Designing a minibinder against a cyanobacterial ArsR family regulator

The target is an ArsR family transcriptional regulator from a cyanobacterium, possibly a single domain of it: MPSSNLSGMLTCFRALSDPIRLNVINLLQEKEMCVGDICLALKIAQPKLSFHLRVLRESGLLQTRQEGRWIYYRLNPLQFQALIESLAQSASD

The starting design was a helical minibinder of 66 residues: DDFFEELFELLKEMGGDPEGVRKALSLVYERAKEGSEEIAQTIFKILIKFVKRLLKKKKEEEEEEQ

This is the structural model for those sequences.
């Protein structure tokens, strides 16, 4: 039986363990941004950024919203809260 | 620069069991440190921001109930 609490924590930490993805998280702290604006802010080519955005979205740490042909990324506060609660509720056994 | 200990103290403030919290933080910190010490510290710095937001919200809810 997989432990969803531990497995979910490790998946999120694995997604966070990359300097580009950490820069994305910090950039999105205050507002959502489309892919193009993130590329400009981080000075990174869109195919490379799109890979990292996919990793973060699949971990649940980012959410997307579509506005016309633009996709906006934002932090998922419920997933960050769940990660923190998992850490706080960890037991020695 | 010791974000591990700061996050540990904040998680205890949220009601976490000290031994359990330290074990979990040590596990995820060591996994993140395999990439670099800087990455591990940055992750914990980000988590501290979220924990502080959660603690502030919790205090505000308690004041409204009084």
């Amino acid at each position: 039986m997989p432990s969803s609490n531990l497995s979910g924590m490790l998946t999120c930490f694995r997604a966070l363990s990359d300097p580009i993805r950490l820069n994305v998280i910090n950039l999105l702290q205050e507002k959502e941004m489309c892919v193009g604006d993130i590329c400009l802010a981080l000075k990174i080519a869109q195919p490379k950024l799109s890979f990292h955005l996919r990793v973060l979205r699949e971990s649940g740490l980012l959410q997307t919203r579509q506005e016309g042909r633009w996709i906006y990324y934002r932090l998922n506060p419920l997933q960050f809260q769940a990660l923190i609660e998992s850490l706080a509720q960890s037991a020695s056994d | 620069d010791d974000f591990f200990e700061e996050l540990f103290e904040l998680l205890k403030e949220m009601g976490g069991d000290p031994e359990g919290v330290r074990k979990a933080l040590s596990l995820v910190y060591e996994r993140a440190k395999e990439g670099s010490e800087e990455i591990a510290q940055t992750i914990f710095k980000i988590l501290i921001k979220f924990v502080k937001r959660l603690l502030k919200k919790k205090k505000e809810e308690e004041e409204e109930e009084q």

The site was a largely helical, hydrophobic surface of the target, including Phe13, Leu16, Leu22 and Ile25 near its amino terminus and Phe80, Ile84, Leu87 and Ala88 near its carboxyl terminus. The binder's third helix lay across both groups, while its first and second helices added contacts around target Phe13, Ile84, Leu87 and Ala88. All structures and effects on binding described here were computed, and none has been tested experimentally.

Each step made replacements in the binder, starting from the current lead, the best design up to that point. The starting design was the first lead.

The first step was Met14Gln + Arg31Asn + Ile43Ala, and predicted affinity was far lower. The variant could not be placed reliably on the target. In the lead, binder Ile43 touched target Phe13, Leu16, Ser17 and Leu22, and binder Met14 rested on target Ile84. Alanine is too short to fill an isoleucine's space and glutamine is more polar than methionine, so the step probably weakened hydrophobic packing in two places.

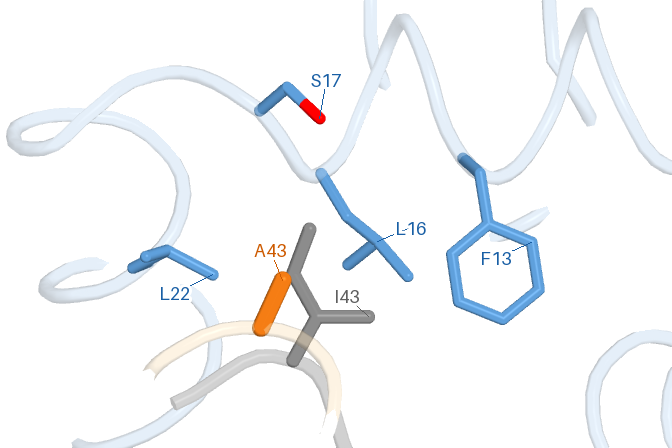
Ile43Ala beside target Phe13, Leu16, Ser17 and Leu22, with the old side chain in gray, the new one in orange and target residues in blue. Throughout, dashed lines are the polar contacts of just the one model drawn; only those that persist from model to model count as bonds in the text.

Gly20Leu + Leu47Met came next and gave a poorer predicted binder. Binder residue 47 traded target Phe13 for Leu83 and Ile84, while binder Phe50 lost its contact with that same Ile84. Binder Gly20 had grazed target residues 90 to 92, but leucine found no lasting partner. The flexible methionine may have rearranged the packing without improving it.

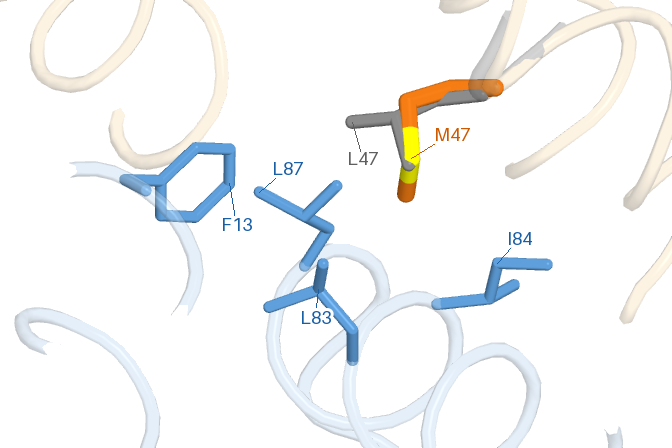
Leu47Met with target Phe13, Leu83, Ile84 and Leu87.

The calculation strongly disfavored Val21Ile + Leu25Phe + Phe50Tyr. All three replacements enlarged a side chain already at the interface. Binder residue 21 lost its hold on target Ala88, and binder residue 25 came away from target Leu87. The new Tyr50 kept target Phe80 but exchanged Leu75 and Ile84 for Pro77. Extra bulk seems to have displaced these residues from their partners.

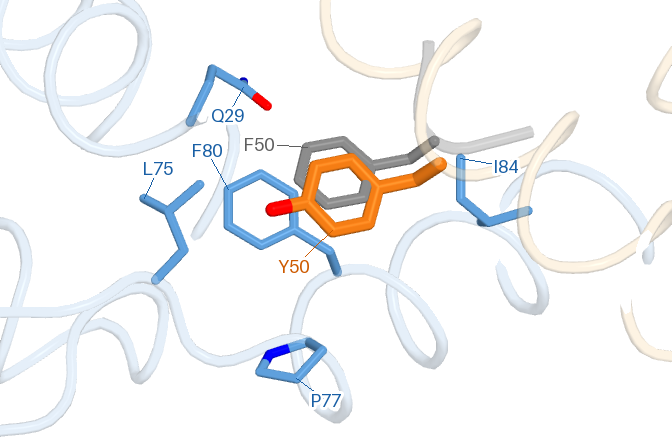
Phe50Tyr with target Gln29, Leu75, Pro77, Phe80 and Ile84.

Glu19Asp + Val21Glu + Leu27Tyr underperformed badly in silico. Binder residues 19 and 27 were marginal to the interface before and after. At position 21, however, the valine against target Ala88 became a glutamate that only brushed Ala91. Binder Leu11 also lost target Ala88, and binder Phe50 lost Ile84. A charge is costly to bury against nonpolar residues, which makes Glu21 a plausible cause.

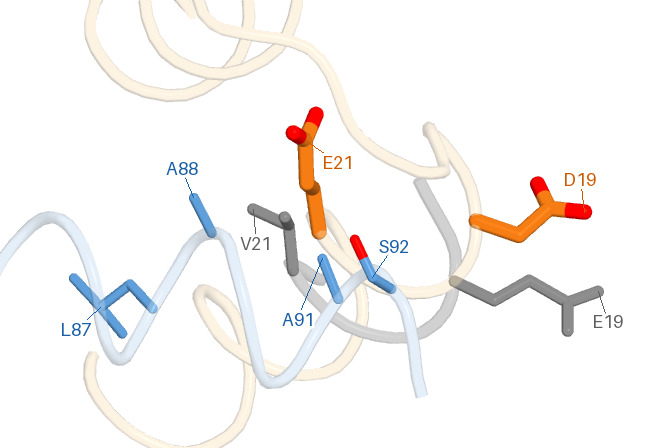
Val21Glu and Glu19Asp with target Leu87, Ala88, Ala91 and Ser92.

With Leu25Phe + Ile46Leu + Phe50Met, the predicted effect was strongly negative, and no dependable complex emerged. In the lead, binder Leu25 met target Leu87, Ile46 met target Ile25 and Asn26, and Phe50 met target Leu75, Phe80 and Ile84. Every new residue was still hydrophobic, suggesting that this surface discriminates by shape as well. Even leucine and isoleucine differ, because they branch at different carbons.

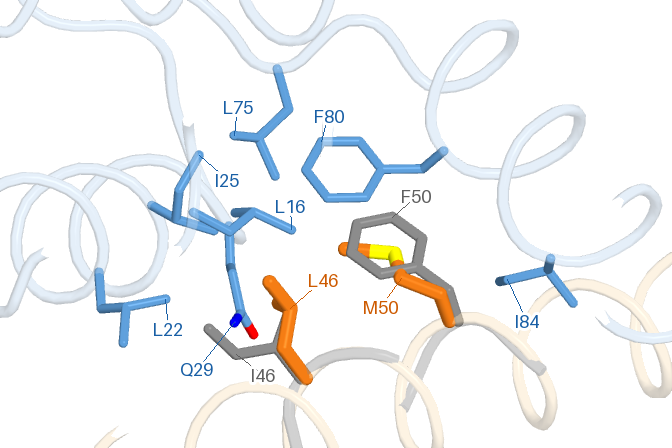
Ile46Leu and Phe50Met with target Leu16, Leu22, Ile25, Gln29, Leu75, Phe80 and Ile84.

The next step, Gly20Thr + Val21Tyr, produced a much poorer predicted binder whose position on the target was uncertain. Binder Gly20 and Val21 had faced the end of the target chain, with the valine against Ala88. Adding a branched side chain and an aromatic ring side by side may have left too little room for that close approach.

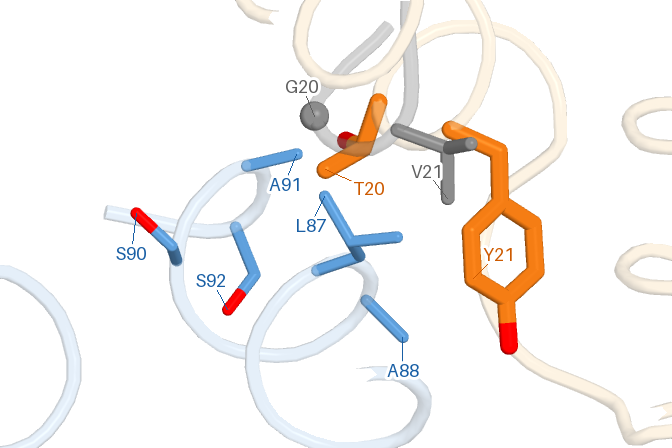
Gly20Thr and Val21Tyr with target Leu87, Ala88, Ser90, Ala91 and Ser92.

For Leu11Trp + Arg31Val, predicted affinity was again far lower, with no trustworthy binding geometry. Valine removed the binder's positive charge near target Arg14, which in principle should relieve repulsion. The likelier difficulty was tryptophan, whose large, rigid rings replaced a leucine already in contact with target Ala88.

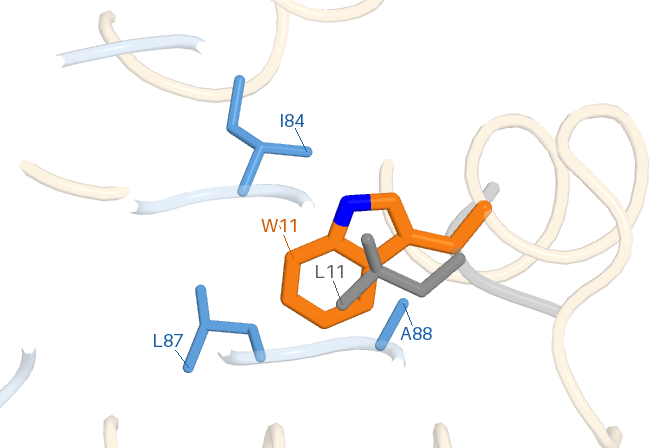
Leu11Trp with target Ile84, Leu87 and Ala88.

Leu47Phe + Phe50Asp was heavily disfavored by the calculation, which failed to settle on a bound arrangement. A ring replaced the binder leucine next to target Phe13, and a carboxylate replaced the phenylalanine among target Leu75, Phe80 and Ile84. Those nonpolar neighbors could offer aspartate little in return for the water it would shed, and crowding at binder position 47 may have added to the cost.

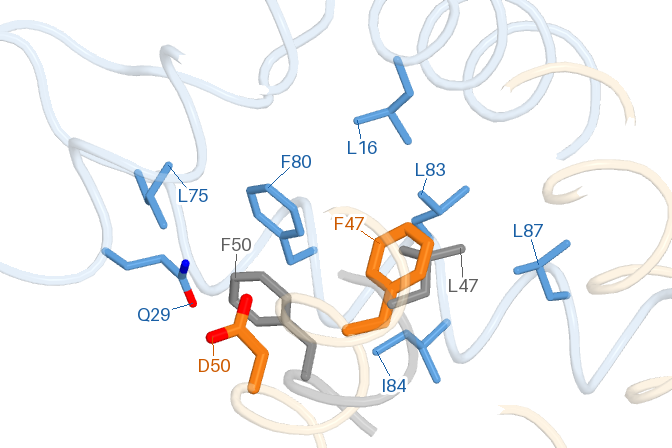
Leu47Phe and Phe50Asp with target Leu16, Gln29, Leu75, Phe80, Leu83, Ile84 and Leu87.

Asp1Asn + Leu11Val + Arg31Asp underperformed in silico. Binder residue 1 stayed off the interface, Val11 retained target Ala88, and Asp31 turned a repulsion from target Arg14 into a salt bridge. Binder Asp17 gained a backbone hydrogen bond to target Ala88, and the second helix made new contacts with target Leu10 and Phe13. Yet binder Val21, Leu25 and Val28 lost target Ala88, Leu87 and Phe13, respectively. The helix apparently shifted, giving up more than it gained.

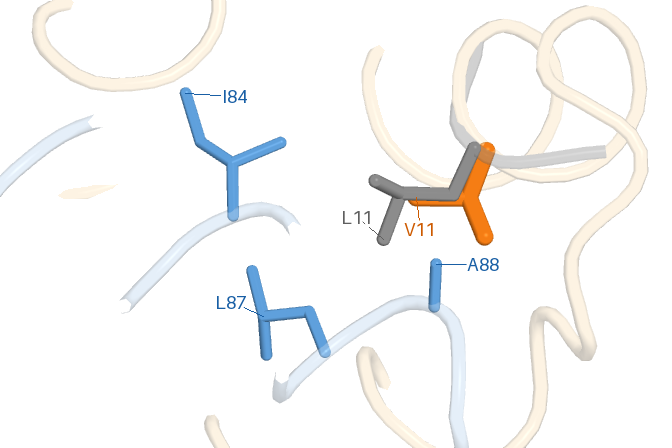
Leu11Val with target Ile84, Leu87 and Ala88.

The predicted effect of Leu11Tyr + Val28Glu + Arg53Leu was strongly negative, and modeling gave no reliable complex. The step put a ring at binder position 11, near target Ala88, and a charge where binder Val28 had touched target Phe13. It also removed the side chain of binder Arg53, which had hydrogen bonded to target Gln29. Any of the three could have contributed.

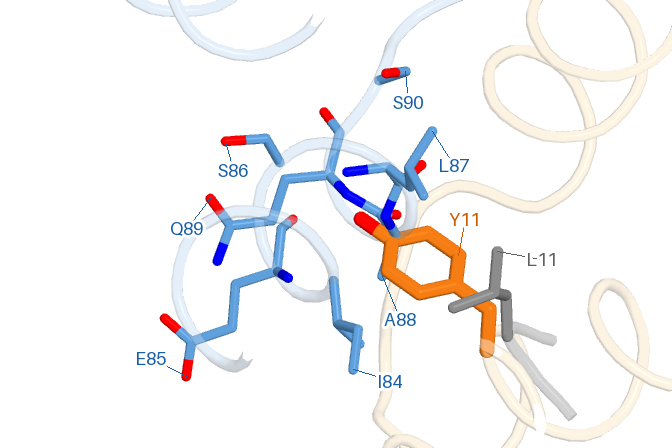
Leu11Tyr, with the variant superimposed on the lead's pose, beside target residues Ile84 to Ser90.

Leu47Tyr + Lys49Glu + Phe50Arg made a far poorer predicted binder, again without a credible placement. Binder Lys49 had only skimmed target Gln29, whereas Leu47 and Phe50 faced the hydrophobic surface running from target Phe13 to Phe80 and Ile84. A bulky phenol and a long, positively charged side chain were probably hard to accommodate there.

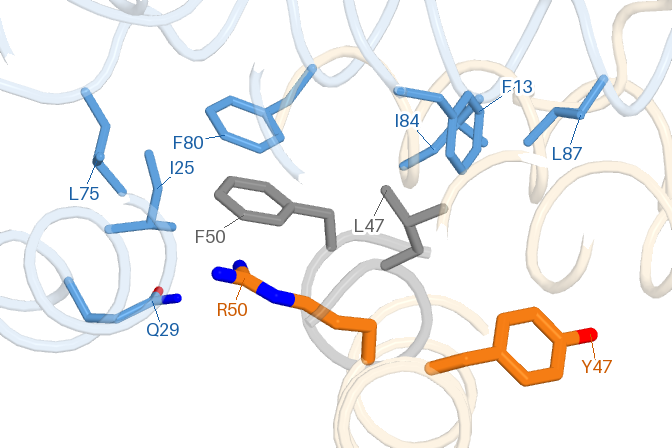
Leu47Tyr and Phe50Arg, overlaid on the lead's pose, with target Phe13, Ile25, Gln29, Leu75, Phe80, Ile84 and Leu87.

After Glu19Pro + Arg31Asp, predicted affinity was essentially unchanged. Proline, like the glutamate before it, lay just within reach of target Ser92. Binder Asp31 again formed a salt bridge with target Arg14, and binder Phe44 gained target Phe13. Exposed salt bridges often yield little because water competes for both charges, though the proline could also have offset a gain. The starting design remained the current lead.

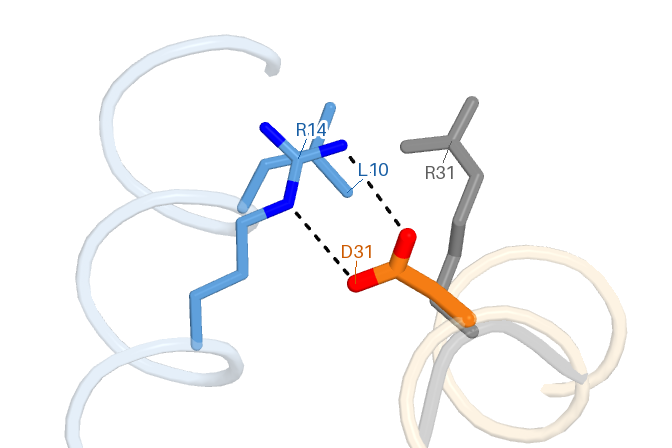
Arg31Asp with target Leu10 and Arg14.

Leu47Lys + Arg53Tyr fell far short of the lead in silico, and its binding mode could not be established. Lysine brought a charge to the binder position that had rested against target Phe13. Tyrosine lacks the reach and flexibility of the arginine that had bonded to target Gln29. A hydrophobic contact and a polar one were therefore probably disturbed together.

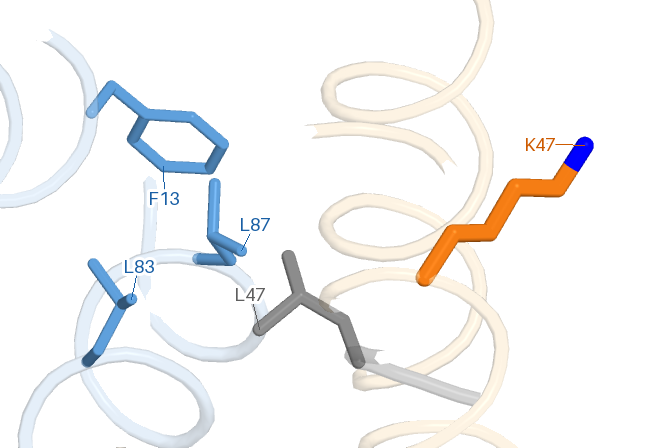
Leu47Lys, superimposed on the lead's pose, with target Phe13, Leu83 and Leu87.

With Glu34Gly + Gly35His + Val51Ala, predicted affinity was higher, and this variant became the current lead. Binder residue 34 had no lasting target contact in either form. His35 reached target Ser17, which glycine had not, and the smaller Ala51 still touched target Ile84. Binder Ile39 gained target Asp18 and Leu22, and binder Arg31 gained Leu10, although binder Ile43 lost Ser17 and Phe50 lost Ile84. Histidine may have extended the interface while alanine let the helix settle, but their contributions cannot be separated.

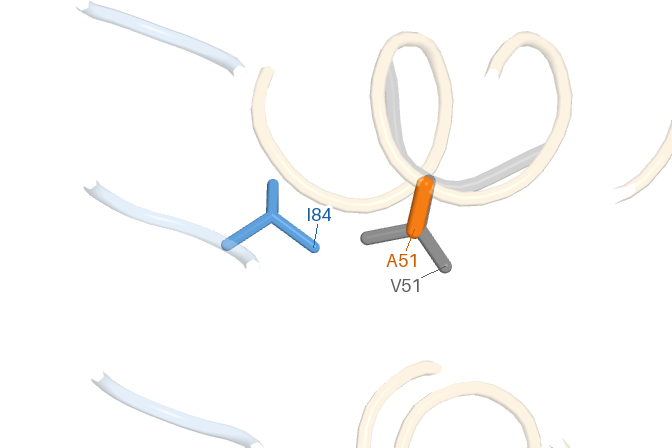
Val51Ala with target Ile84.

Met14Leu + Phe50Ala outperformed that design in silico and took over as the current lead. Binder Leu14 touched target Ile84 more lightly than methionine had. Ala50 gave up target Leu75, kept Phe80 and recovered Ile84. Nearby, binder Leu47 gained target Leu83 and binder Lys57 formed a hydrogen bond to target Gln81, while the recent contacts with target Leu10 and Asp18 disappeared. Removing the ring may have let the third helix sit closer, a benefit that bulky or charged replacements would not offer. Leu14 could share the credit.

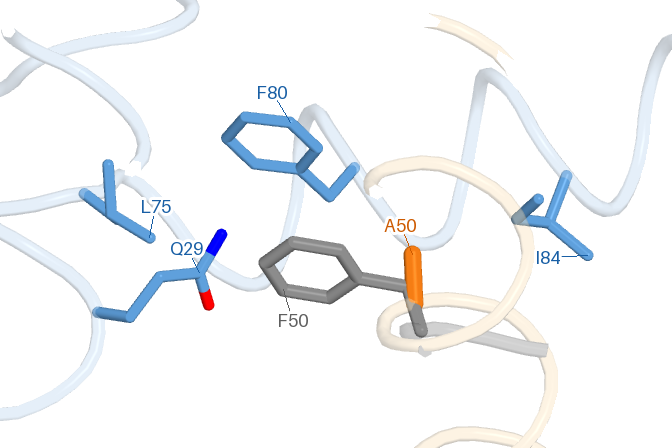
Phe50Ala with target Gln29, Leu75, Phe80 and Ile84.

Gly16Tyr + Ala50Tyr + Lys58Tyr had a large negative predicted effect. Binder Tyr16 made fuller contact with target Ala88 than glycine had, and residue 58 remained at the fringe near target Glu85. Tyr50 once more met target Pro77 and Phe80 while losing Ile84. Binder Ala51 and Leu54 lost Ile84 too, and the bond from binder Lys57 to target Gln81 broke. The pattern suggests that added bulk pried the third helix away.

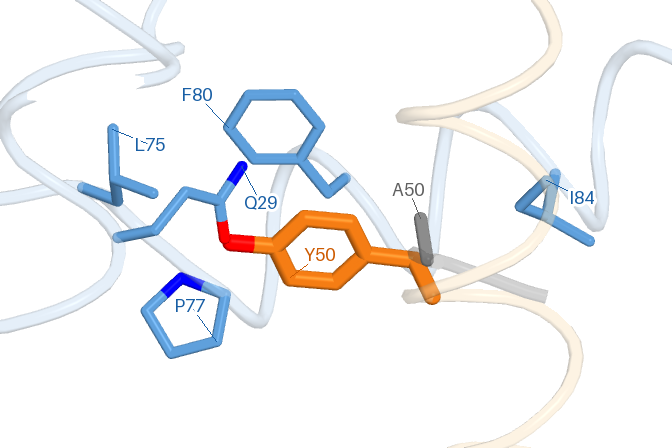
Ala50Tyr with target Gln29, Leu75, Pro77, Phe80 and Ile84.

Predicted affinity was lower for Ile43Ala + Leu54Val. Binder Ile43 had been seated among target Phe13, Leu16 and Leu22, whereas alanine only grazed the two leucines. Val54 kept target Gln81 and Ile84 but no longer reached Glu85. A new contact between binder Ile39 and target Pro19 apparently did not make up for the thinner packing. Trimming a side chain is unlikely to help where it already fills its space well.

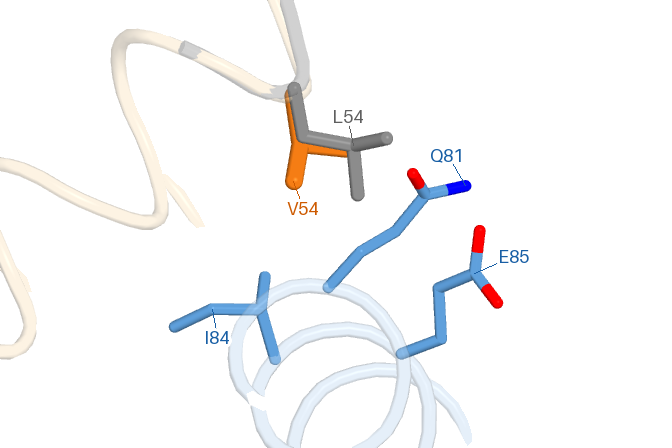
Leu54Val with target Gln81, Ile84 and Glu85.

Gly16Met + Val21Ile was strongly disfavored by the calculation. Binder Met16 reached target Ile84 and Ala88, but Ile21 left Ala88 and only brushed Ala91. Binder Leu25, Ala51 and Leu54 lost target Leu87, Ile84 and Glu85, respectively. As with tyrosine at position 16, a new local contact came with losses elsewhere, perhaps because the side chain acted as a wedge. Glycine also permits loop conformations that other residues resist.

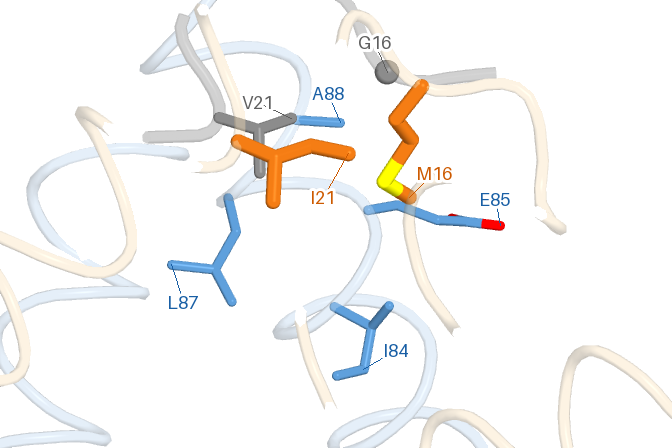
Gly16Met and Val21Ile with target Ile84, Glu85, Leu87 and Ala88.

Ile43Val + Ile46Asp yielded a much poorer predicted binder, with no well-defined complex. Valine shortened the binder side chain lying among target Phe13, Leu16 and Leu22, and aspartate put a charge where isoleucine had covered target Ile25 and Asn26. Both probably eroded the same hydrophobic patch, and aspartate is also a weak helix former.

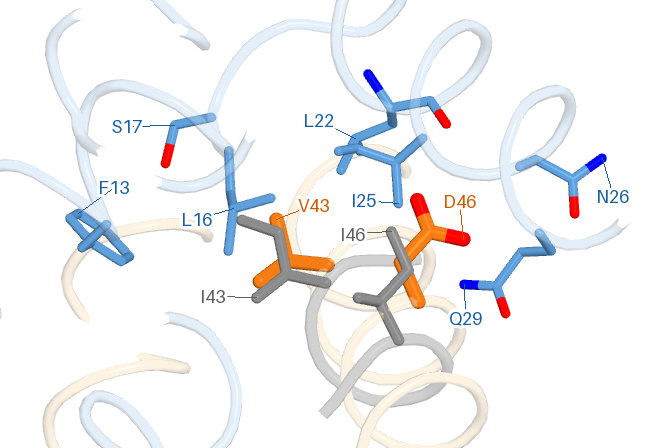
Ile46Asp and Ile43Val with target Phe13, Leu16, Ser17, Leu22, Ile25, Asn26 and Gln29.

The best design overall carried Met14Leu + Glu34Gly + Gly35His + Phe50Ala + Val51Ala. It was a better predicted binder than the starting design, and its interface was modeled with confidence.

Its sequence was: DDFFEELFELLKELGGDPEGVRKALSLVYERAKGHSEEIAQTIFKILIKAAKRLLKKKKEEEEEEQ

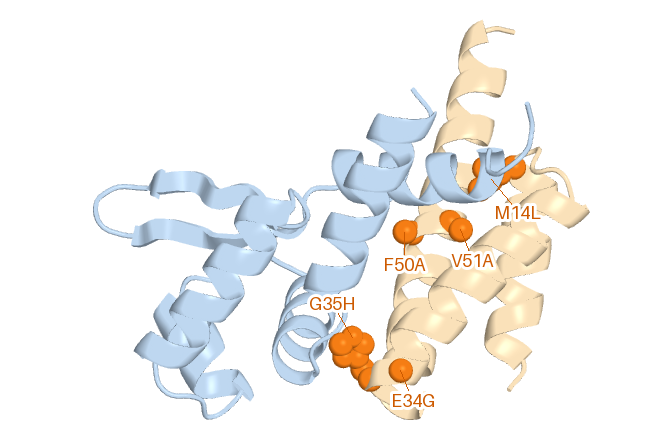
The final complex, with the target in pale blue, the binder in pale orange and the side chains that differ from the start as orange spheres.

Because every step combined replacements, the preferences at individual positions are inferences. The predictions favor a third helix with medium-sized aliphatic residues at its center: binder Ile43 against target Phe13, Leu16 and Leu22, Ile46 against target Ile25 and Asn26, and Leu47 against target Phe13, Leu83 and Ile84. Next to these they favor small side chains, with binder Ala50 and Ala51 facing target Ile84, followed by the longer Leu54. On the other helices, they favor keeping binder Leu11, Val21, Leu25 and Val28 against target Ala88, Leu87 and Phe13.

Polar residues suited the rim, where binder His35 met target Ser17, and binder Arg53 and Lys57 hydrogen bonded to target Gln29 and Gln81. A salt bridge to target Arg14 brought no evident predicted gain. The predictions argue against charges at binder positions 21, 28, 46, 47 and 50, against aromatic rings at 11, 21, 25, 47 and 50, against enlarging Gly16 or Gly20, and against shortening Ile43.